The starting design was an antibody Fv modelled against Cx9C motif-containing protein 4, a mitochondrial protein from Microbotryum. Its heavy chain lay across the target's helices, while its light chain met a neighbouring loop. All structures and binding effects here are computed predictions, not measurements, and may be mistaken.

Target sequence: MAVSDNPPCQSEACAIQDCLMAKNYQETQCQDVIDRLYQCCEKMIKQNGTSTACPKPSVVDRKLREIKERK

Starting design: VH: EVQLVESGGGLVQPKGSLKLSCAASGFTFDDYSMNWVRQAPGKGLEWVARILSESFLYVTYYADSVKDRFTISRDDSQSMLYLQMNNLKTEDTAMYYCVRYLFDYWGQGTSVTVSS VL: DIQMTQSPASLSASVGETVTITCRASGNVKKYLAWFQQKQGKSPQLLVYNADNLADGVPSRFSGSGSGTQYSLKINSLQPEDFGSYYCQHLKLKPWTFGGGTKLEIK

Predicted structure:
């Protein structure tokens, strides 16, 4: 779904805003939703896409390594 | 020890521009959302802008009174917060405070006067 | 937007008295509410967060209470250093608005 969004990964970015509202802007309670965005952005980059919902590829790669190390 | 030090205030004419800076130390700046809050002389406090951490994609929020005129930004490598103020109006005259995340630490402020 | 109505706007009291300052929110802020003290010529300092938790270093004569739309800051046994301005702020939704302030003066 996510890489087919317009812009790509918009559903995951919207979920972050939804989580922030639901968690009263307590950012640490939304880490799982953030992780899903970075996973979507990786998929989008592998398909040679771009999106305003995603950071630069180098940032995406770094954050995905951090997510894996947290596991 | 958390410290927030604002700079860049001054006297500017209406429709002019000014850029405020805030140097942060004593905490891991990269992990925190940051705010600007202002206080007009003899008046109360008004939240101006917030920028989220890199983990939250540096998303920004603005008060309606400054939207499209002010831009909040940050440089995590230098632990700096910025406020670019364009098209300034006399009602923007205030002390501007750099404020951490849930308003737990405040700088000493930098004064902005917008006057002909 | 949630608006904060703070009362009273000003208050005169003597050292040793107990005072209460109130804030009413235009919508339920679910205890996401903070209180600040601002002494003359200084920046604000956090006193209370989440409606009833004292920030580090704040004397126990300060207490916050409330829920829903109604919140209070109580100062027991006023000291000379307590005079100044007090502000509430909700942290429920953007914009994170402040009350109009209460100036606490020596009687």
């Amino acid at each position: 779904m996510a890489v087919s969004d317009n812009p790509p990964c918009q559903s995951e970015a919207c979920a972050i805003q939804d989580c922030l509202m639901a968690k009263n802007y307590q950012e640490t309670q939304c880490q799982d939703v953030i992780d899903r965005l970075y996973q979507c952005c990786e998929k989008m980059i592998k398909q040679n896409g771009t999106s305003t919902a995603c950071p630069k590829p180098s940032v995406v790669d770094r954050k995905l390594r951090e997510i894996k190390e947290r596991k | 020890e958390v410290q927030l030090v604002e700079s860049g205030g001054g006297l500017v004419q209406p429709k002019g521009s000014l850029k405020l800076s805030c140097a942060a130390s004593g905490f891991t700046f990269d992990d925190y959302s940051m705010n600007w809050v202002r206080q007009a002389p003899g008046k109360g406090l008004e939240w101006v802008a917030r920028i989220l951490s890199e983990s939250f994609l540096y998303v920004t929020y603005y008060a309606d009174s400054v939207k499209d005129r002010f831009t909040i930004s940050r440089d995590d490598s230098q632990s700096m917060l910025y406020l670019q103020m364009n098209n300034l109006k006399t009602e923007d005259t205030a002390m501007y405070y750099c404020v951490r995340y849930l308003f737990d630490y405040w700088g000493q402020g930098t004064s902005v006067t917008v006057s002909s | 937007d949630i608006q904060m109505t703070q009362s009273p706007a000003s208050l005169s009291a003597s050292v040793g008295e107990t005072v209460t300052i109130t804030c009413r929110a235009s919508g339920n802020v679910k205890k996401y509410l903070a209180w600040f003290q601002q002494k003359q010529g200084k920046s604000p300092q956090l006193l209370v967060y989440n409606a009833d938790n004292l920030a580090d270093g704040v004397p126990s004569r300060f207490s916050g209470s409330g829920s829903g739309t109604q919140y209070s800051l109580k100062i027991n046994s006023l000291q000379p250093e307590d005079f100044g301005s007090y502000y509430c702020q909700h942290l429920k939704l953007k914009p994170w608005t402040f009350g109009g302030g209460t100036k606490l003066e020596i009687k």

Residues are numbered sequentially along each chain, not by an antibody scheme. In heavy-chain CDR-H2, Phe56 rested against target Leu20, Glu27, Cys30 and Ile34, and Glu54 formed salt bridges with target Arg62 and Lys63. Heavy-chain Ser33 and Tyr101 hydrogen-bonded to target Glu27. Light-chain Tyr32, Lys92 and Trp96 met the target loop at Asn24 and Tyr25. Each mutant was made from the best design so far and compared with it.

Heavy-chain Ser33Met + Phe56Met was expected to reduce affinity. Ser33 lost the hydroxyl that had bonded to target Glu27, and Phe56 lost the ring that had lain among target Leu20, Cys30 and Ile34. Either loss could have mattered, but the mutant could not be placed reliably on the target.

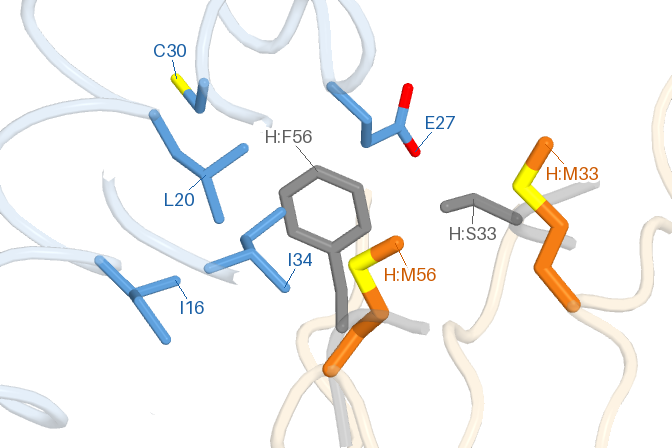
Heavy-chain Ser33Met + Phe56Met near target Leu20, Glu27 and Ile34, with old side chains in gray, new ones in orange and target residues in blue. Throughout, dashed lines are the polar contacts of just the one model drawn; the text follows the consensus of the predictions, so the two can differ.

With heavy-chain Tyr101Leu + Leu102Phe in CDR-H3, the modelled interaction got weaker. Tyr101 had leaned on target Glu27 and hydrogen-bonded to its backbone, a bond a leucine side chain cannot make, while Leu102 had only grazed target Gln26. The new arrangement was too uncertain to interpret.

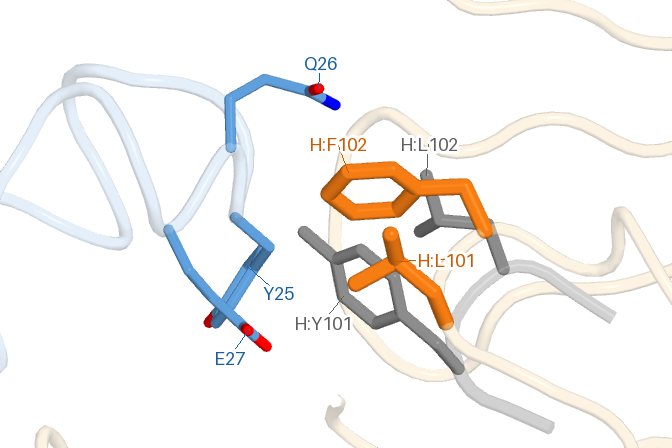
Heavy-chain Tyr101Leu + Leu102Phe beside target Tyr25, Gln26 and Glu27.

Heavy-chain Leu52Val + Ser55Asn was computed to be unfavorable. Leu52 had lightly touched target Leu20 and Glu27, and Ser55 had hydrogen-bonded to target Lys63. Both mutations were chemically modest, and with no dependable model of the complex the cause stayed unclear.

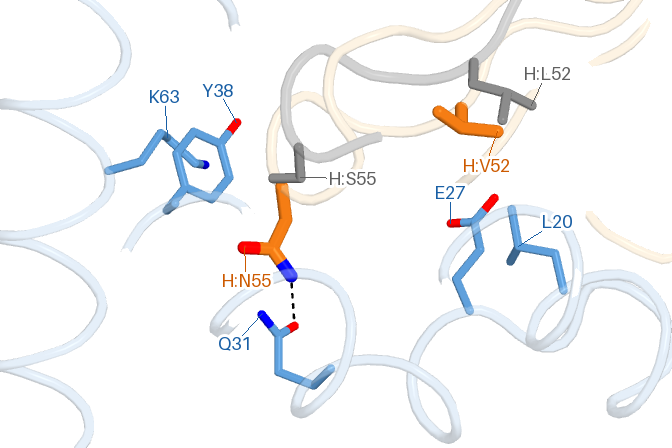
Heavy-chain Leu52Val + Ser55Asn with target Leu20, Glu27, Tyr38 and Lys63.

Heavy-chain Asp30Glu + Glu54Val + Ser55Asp was expected to enhance affinity greatly, and became the best design so far. Glu30 reached target Arg62 for a salt bridge where the shorter aspartate had made no lasting contact. Val54 gave up the glutamate's salt bridges and sat against nonpolar target Pro55 and Val59. Asp55 replaced serine's hydrogen bond to target Lys63 with a salt bridge, bonded to target Tyr38 and touched Ile34.

Heavy-chain Asp31 and Arg50 also gained salt bridges, to target Arg62 and Glu27 respectively, although light-chain contacts with target Asn24 loosened. The redistributed acids probably matched the target's basic patch better, but no single mutation could take the credit.

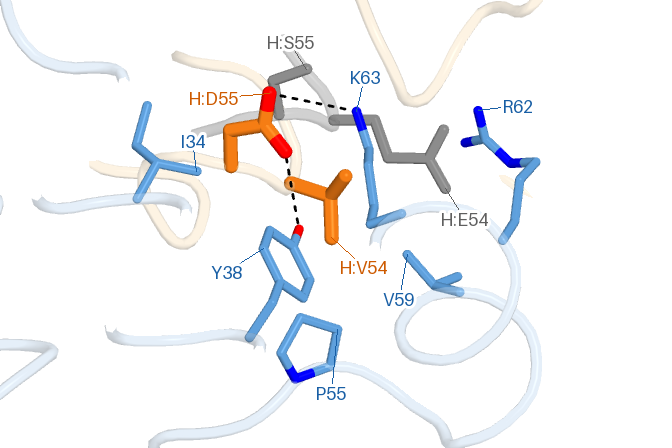
Heavy-chain Glu54Val + Ser55Asp among target Tyr38, Pro55, Val59, Arg62 and Lys63.

Heavy-chain Asp31Glu + light-chain Leu93Tyr left predicted affinity about the same and was not kept. Glu31 lost the aspartate's salt bridges to target Arg62 and Lys63 while staying near the like charge of target Glu66. Tyr93 settled against target Tyr25, where leucine had only brushed Asn24, so gains and losses may have cancelled.

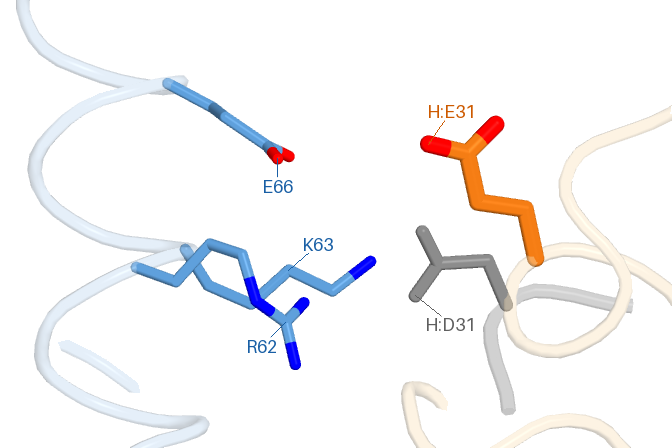
Heavy-chain Asp31Glu near target Arg62, Lys63 and Glu66.

The modelled interaction got stronger with heavy-chain Leu57Met + Tyr101Arg, and both mutations were carried forward. Arg101 lay against target Glu27, which the tyrosine by then hardly reached. A positive side chain plausibly suited that acidic neighbour, though no salt bridge appeared. Met57 kept only target Ala53 from leucine's contacts with Ala13, Leu37, Ala53 and Pro55, so its contacts did not explain the gain.

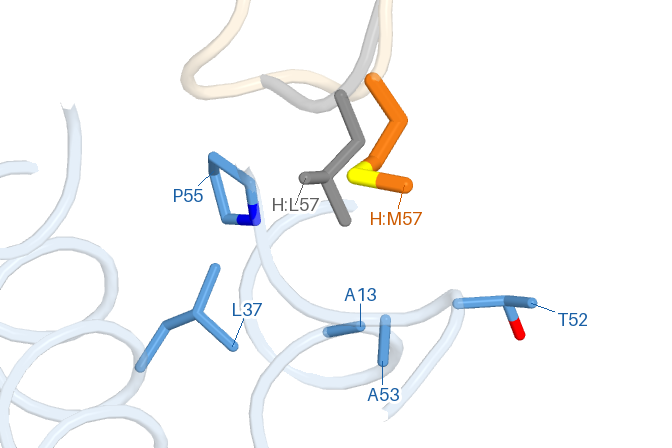
Heavy-chain Leu57Met with target Ala13, Leu37, Ala53 and Pro55.

Heavy-chain Val54Gln + Phe56Tyr + light-chain Leu93Asp was computed to be unfavorable. Tyr56 kept the ring's contacts and added a hydrogen bond to the backbone of target Glu27. However, Gln54 lost target Val59, Asp93 drew back from target Tyr25, and heavy-chain Asp31 lost its salt bridge to target Arg62. Putting polar groups where nonpolar ones had packed may have cost more than the new bond returned.

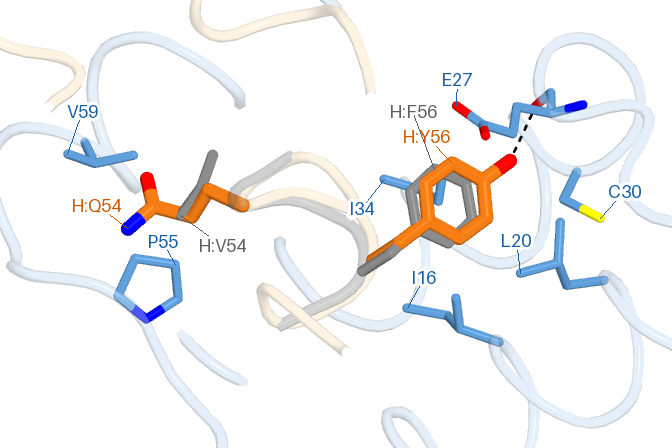
Heavy-chain Val54Gln + Phe56Tyr with target Leu20, Glu27, Ile34, Pro55 and Val59.

For heavy-chain Asp31Trp + light-chain Leu93Val, affinity was expected to fall. Trp31 spread over target Val59, Arg62, Lys63 and Glu66 and hydrogen-bonded to Glu66, but gave up the aspartate's salt bridges. The shorter Val93 scarcely reached target Tyr25. Broader contact at heavy-chain position 31 apparently did not make up for these losses.

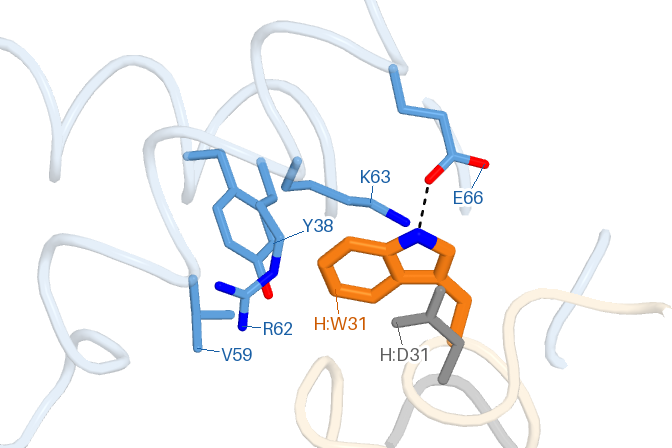
Heavy-chain Asp31Trp against target Val59, Arg62, Lys63 and Glu66.

Heavy-chain Ser33Gly + light-chain Leu93Ile weakened the modelled interaction. Glycine removed the hydrogen bond to target Glu27, and isoleucine, which branches closer to the backbone than leucine, kept only a glancing contact with target Tyr25. Heavy-chain Val54 also slipped off target Val59. Either mutation could have been responsible.

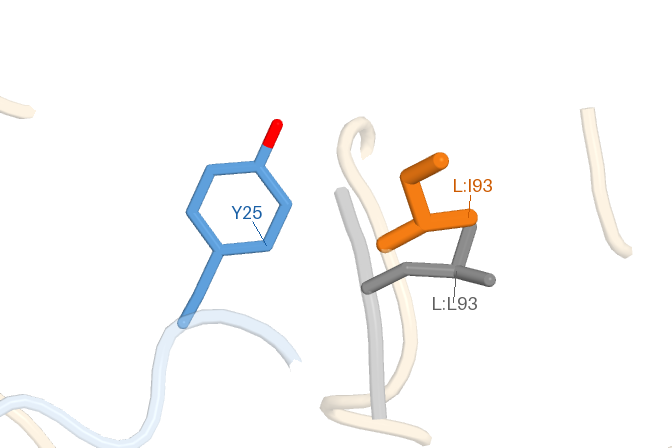
Light-chain Leu93Ile beside target Tyr25.

A large loss of affinity was predicted for heavy-chain Thr28Leu + Asp55Trp. Thr28 had been marginal, just brushing target Arg62, and Leu28 made no stable contact. Trp55 lay against target Arg62 and Lys63 but lost the salt bridge to Lys63 and the hydrogen bond to Tyr38, while heavy-chain Asp31 lost its bridge to Arg62. Removing an acid from this basic patch was the likelier cause.

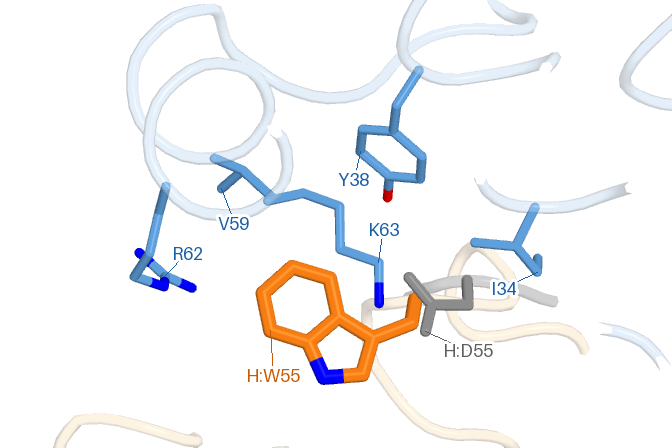
Heavy-chain Asp55Trp near target Ile34, Tyr38, Arg62 and Lys63.

Light-chain Leu91Arg + Trp96Lys, both in CDR-L3, was computed to be favorable and became the best design so far. Arg91 kept the backbone hydrogen bond to target Gln26, while Lys96 largely gave up tryptophan's contact with target Tyr25. Light-chain Lys94 now lay against Tyr25, and light-chain Tyr32 regained a hydrogen bond to target Gln29. The benefit may therefore have come indirectly, through resettling of the neighbouring residues.

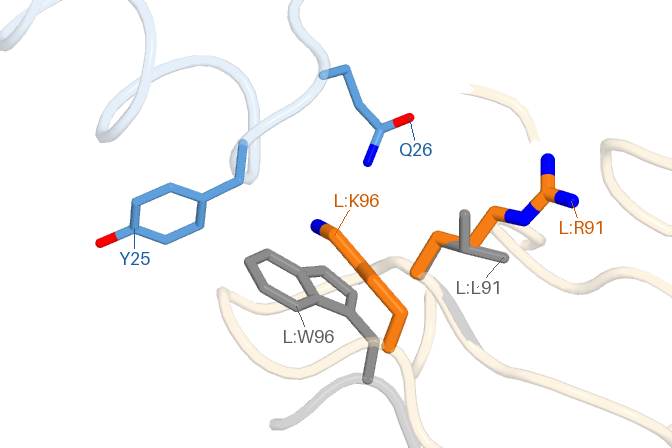
Light-chain Leu91Arg + Trp96Lys beside target Tyr25 and Gln26.

The modelled interaction got much weaker with heavy-chain Phe56Trp + light-chain Leu93Ile. Phe56 had nestled among target Ile16, Leu20, Glu27, Cys30 and Ile34, whereas Leu93 had only skimmed target Tyr25. The larger ring may not have fitted, but no trustworthy placement emerged, and the isoleucine could also have contributed.

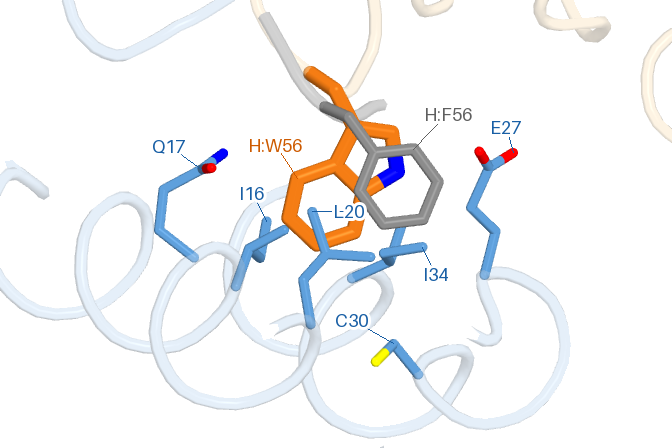
Heavy-chain Phe56Trp, laid onto the earlier design's pose, among target Ile16, Leu20, Cys30 and Ile34.

Heavy-chain Glu30Asp + Phe56Leu + light-chain Lys92Tyr was expected to reduce affinity sharply. Asp30 kept the salt bridge to target Arg62 but no longer packed against it. Leu56 lost target Ile16 and Cys30, along with a backbone hydrogen bond to Gln17. Tyr92 added hydrogen bonds to target Asn24 and Gln26, which apparently could not offset the thinner heavy-chain packing.

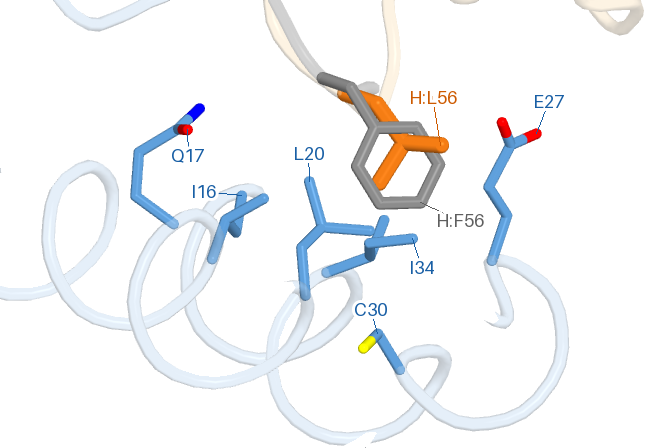
Heavy-chain Phe56Leu among target Ile16, Gln17, Leu20, Cys30 and Ile34.

Light-chain Tyr32His + Leu93Arg was computed to be unfavorable. The smaller His32 still met target Gln26 but lost tyrosine's contact with Asn24 and its hydrogen bond to Gln29. Arg93, like the leucine, only skirted the target loop. The loss of tyrosine's reach seemed the more likely explanation.

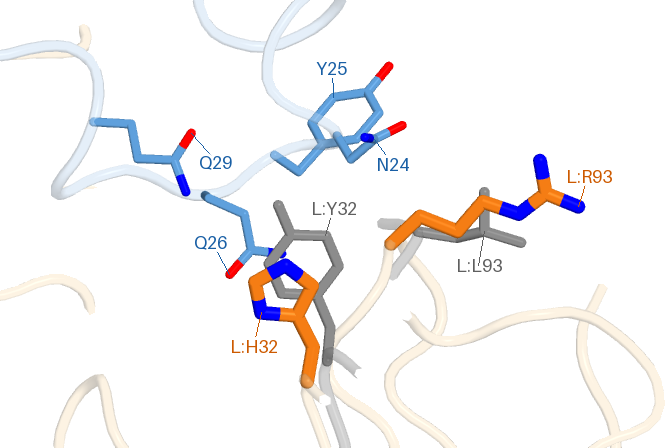
Light-chain Tyr32His + Leu93Arg along target Asn24, Tyr25, Gln26 and Gln29.

Predicted affinity dropped steeply with heavy-chain Arg50Ile + light-chain Arg91Met. Ile50 could not replace arginine's salt bridge to target Glu27 and hardly met that residue. Met91 preserved the backbone hydrogen bond to target Gln26, which pointed to the lost salt bridge as the probable cause.

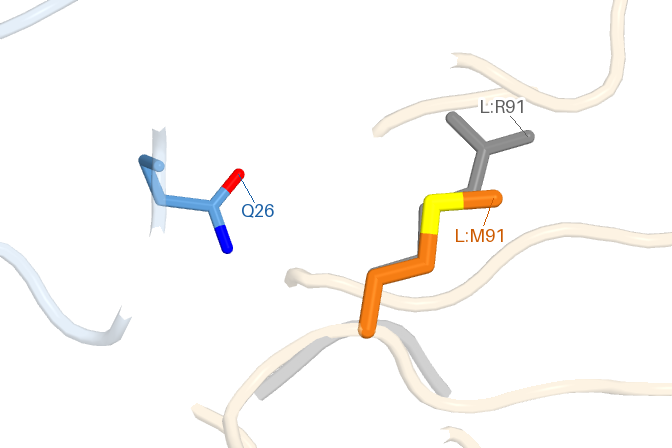
Light-chain Arg91Met beside target Gln26.

Heavy-chain Arg101Tyr + light-chain Arg91Tyr left the modelled interaction essentially unchanged and was not carried forward. Tyr101 rested on target Glu27, which the arginine now only grazed, and Tyr91 again bonded to target Gln26 through the backbone. That bond had survived every side chain tried there, and neither arginine appeared indispensable.

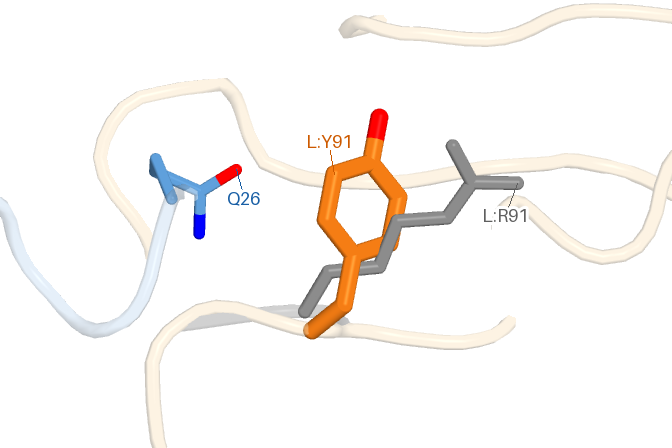
Light-chain Arg91Tyr beside target Gln26.

Heavy-chain Asp31Glu + light-chain Leu93Ile was computed to be strongly unfavorable. Asp31 had formed salt bridges with target Arg62 and Lys63, and Leu93 had made little contact, but the mutant had no reliable bound arrangement to compare. Asp31Glu had been tolerated alongside Leu93Tyr in an earlier design, whereas every mutant carrying Leu93Ile fared worse. This cast suspicion on the isoleucine, although it was never tested alone.

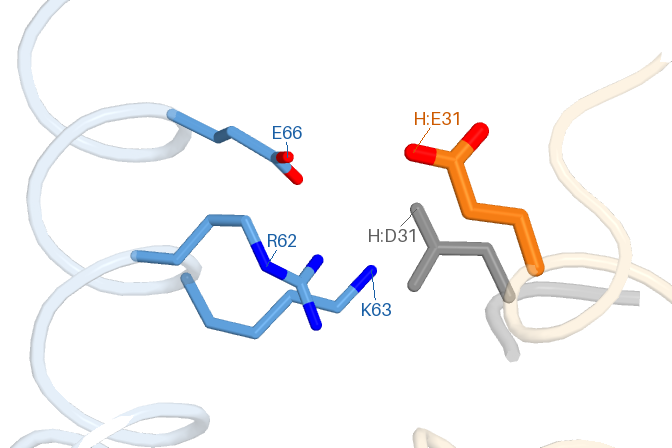
Heavy-chain Asp31Glu with target Arg62, Lys63 and Glu66.

The best design overall combined heavy-chain Asp30Glu + Glu54Val + Ser55Asp + Leu57Met + Tyr101Arg with light-chain Leu91Arg + Trp96Lys. Its interface was modelled with confidence, and its predicted affinity was far higher than that of the starting design.

Final design: VH: EVQLVESGGGLVQPKGSLKLSCAASGFTFEDYSMNWVRQAPGKGLEWVARILSVDFMYVTYYADSVKDRFTISRDDSQSMLYLQMNNLKTEDTAMYYCVRRLFDYWGQGTSVTVSS VL: DIQMTQSPASLSASVGETVTITCRASGNVKKYLAWFQQKQGKSPQLLVYNADNLADGVPSRFSGSGSGTQYSLKINSLQPEDFGSYYCQHRKLKPKTFGGGTKLEIK

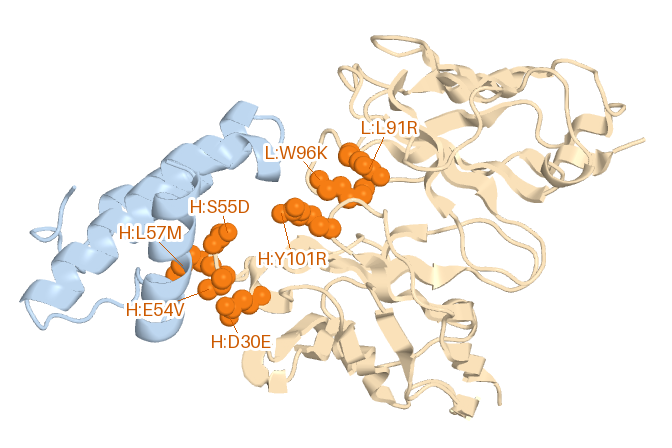
The whole final complex, with the target in pale blue, the binder in pale orange and side chains that differ from the start as orange spheres.

Because mutations always came in groups, the preferences at individual positions remain inferences. The predictions favored acids facing target Arg62 and Lys63, supplied by heavy-chain Glu30, Asp31 and Asp55, with a small nonpolar residue, heavy-chain Val54, against target Pro55 and Val59. They favored phenylalanine at heavy-chain position 56, on the hydrophobic surface formed by target Ile16, Leu20, Cys30 and Ile34. Target Glu27 was best served by a positive charge and a hydroxyl, from heavy-chain Arg50 and Ser33. Along the target stretch from Asn24 to Gln29, the models favored light-chain Tyr32 for its ring and hydroxyl, and accepted varied side chains at light-chain position 91.

The predictions argued against trading the heavy-chain acids for bulky aromatics, replacing heavy-chain Phe56, removing the partners of target Glu27, and placing isoleucine or valine at light-chain position 93. Above all, they favored charges matched to Arg62, Lys63 and Glu27 on the target, arranged around a well-fitted phenyl ring.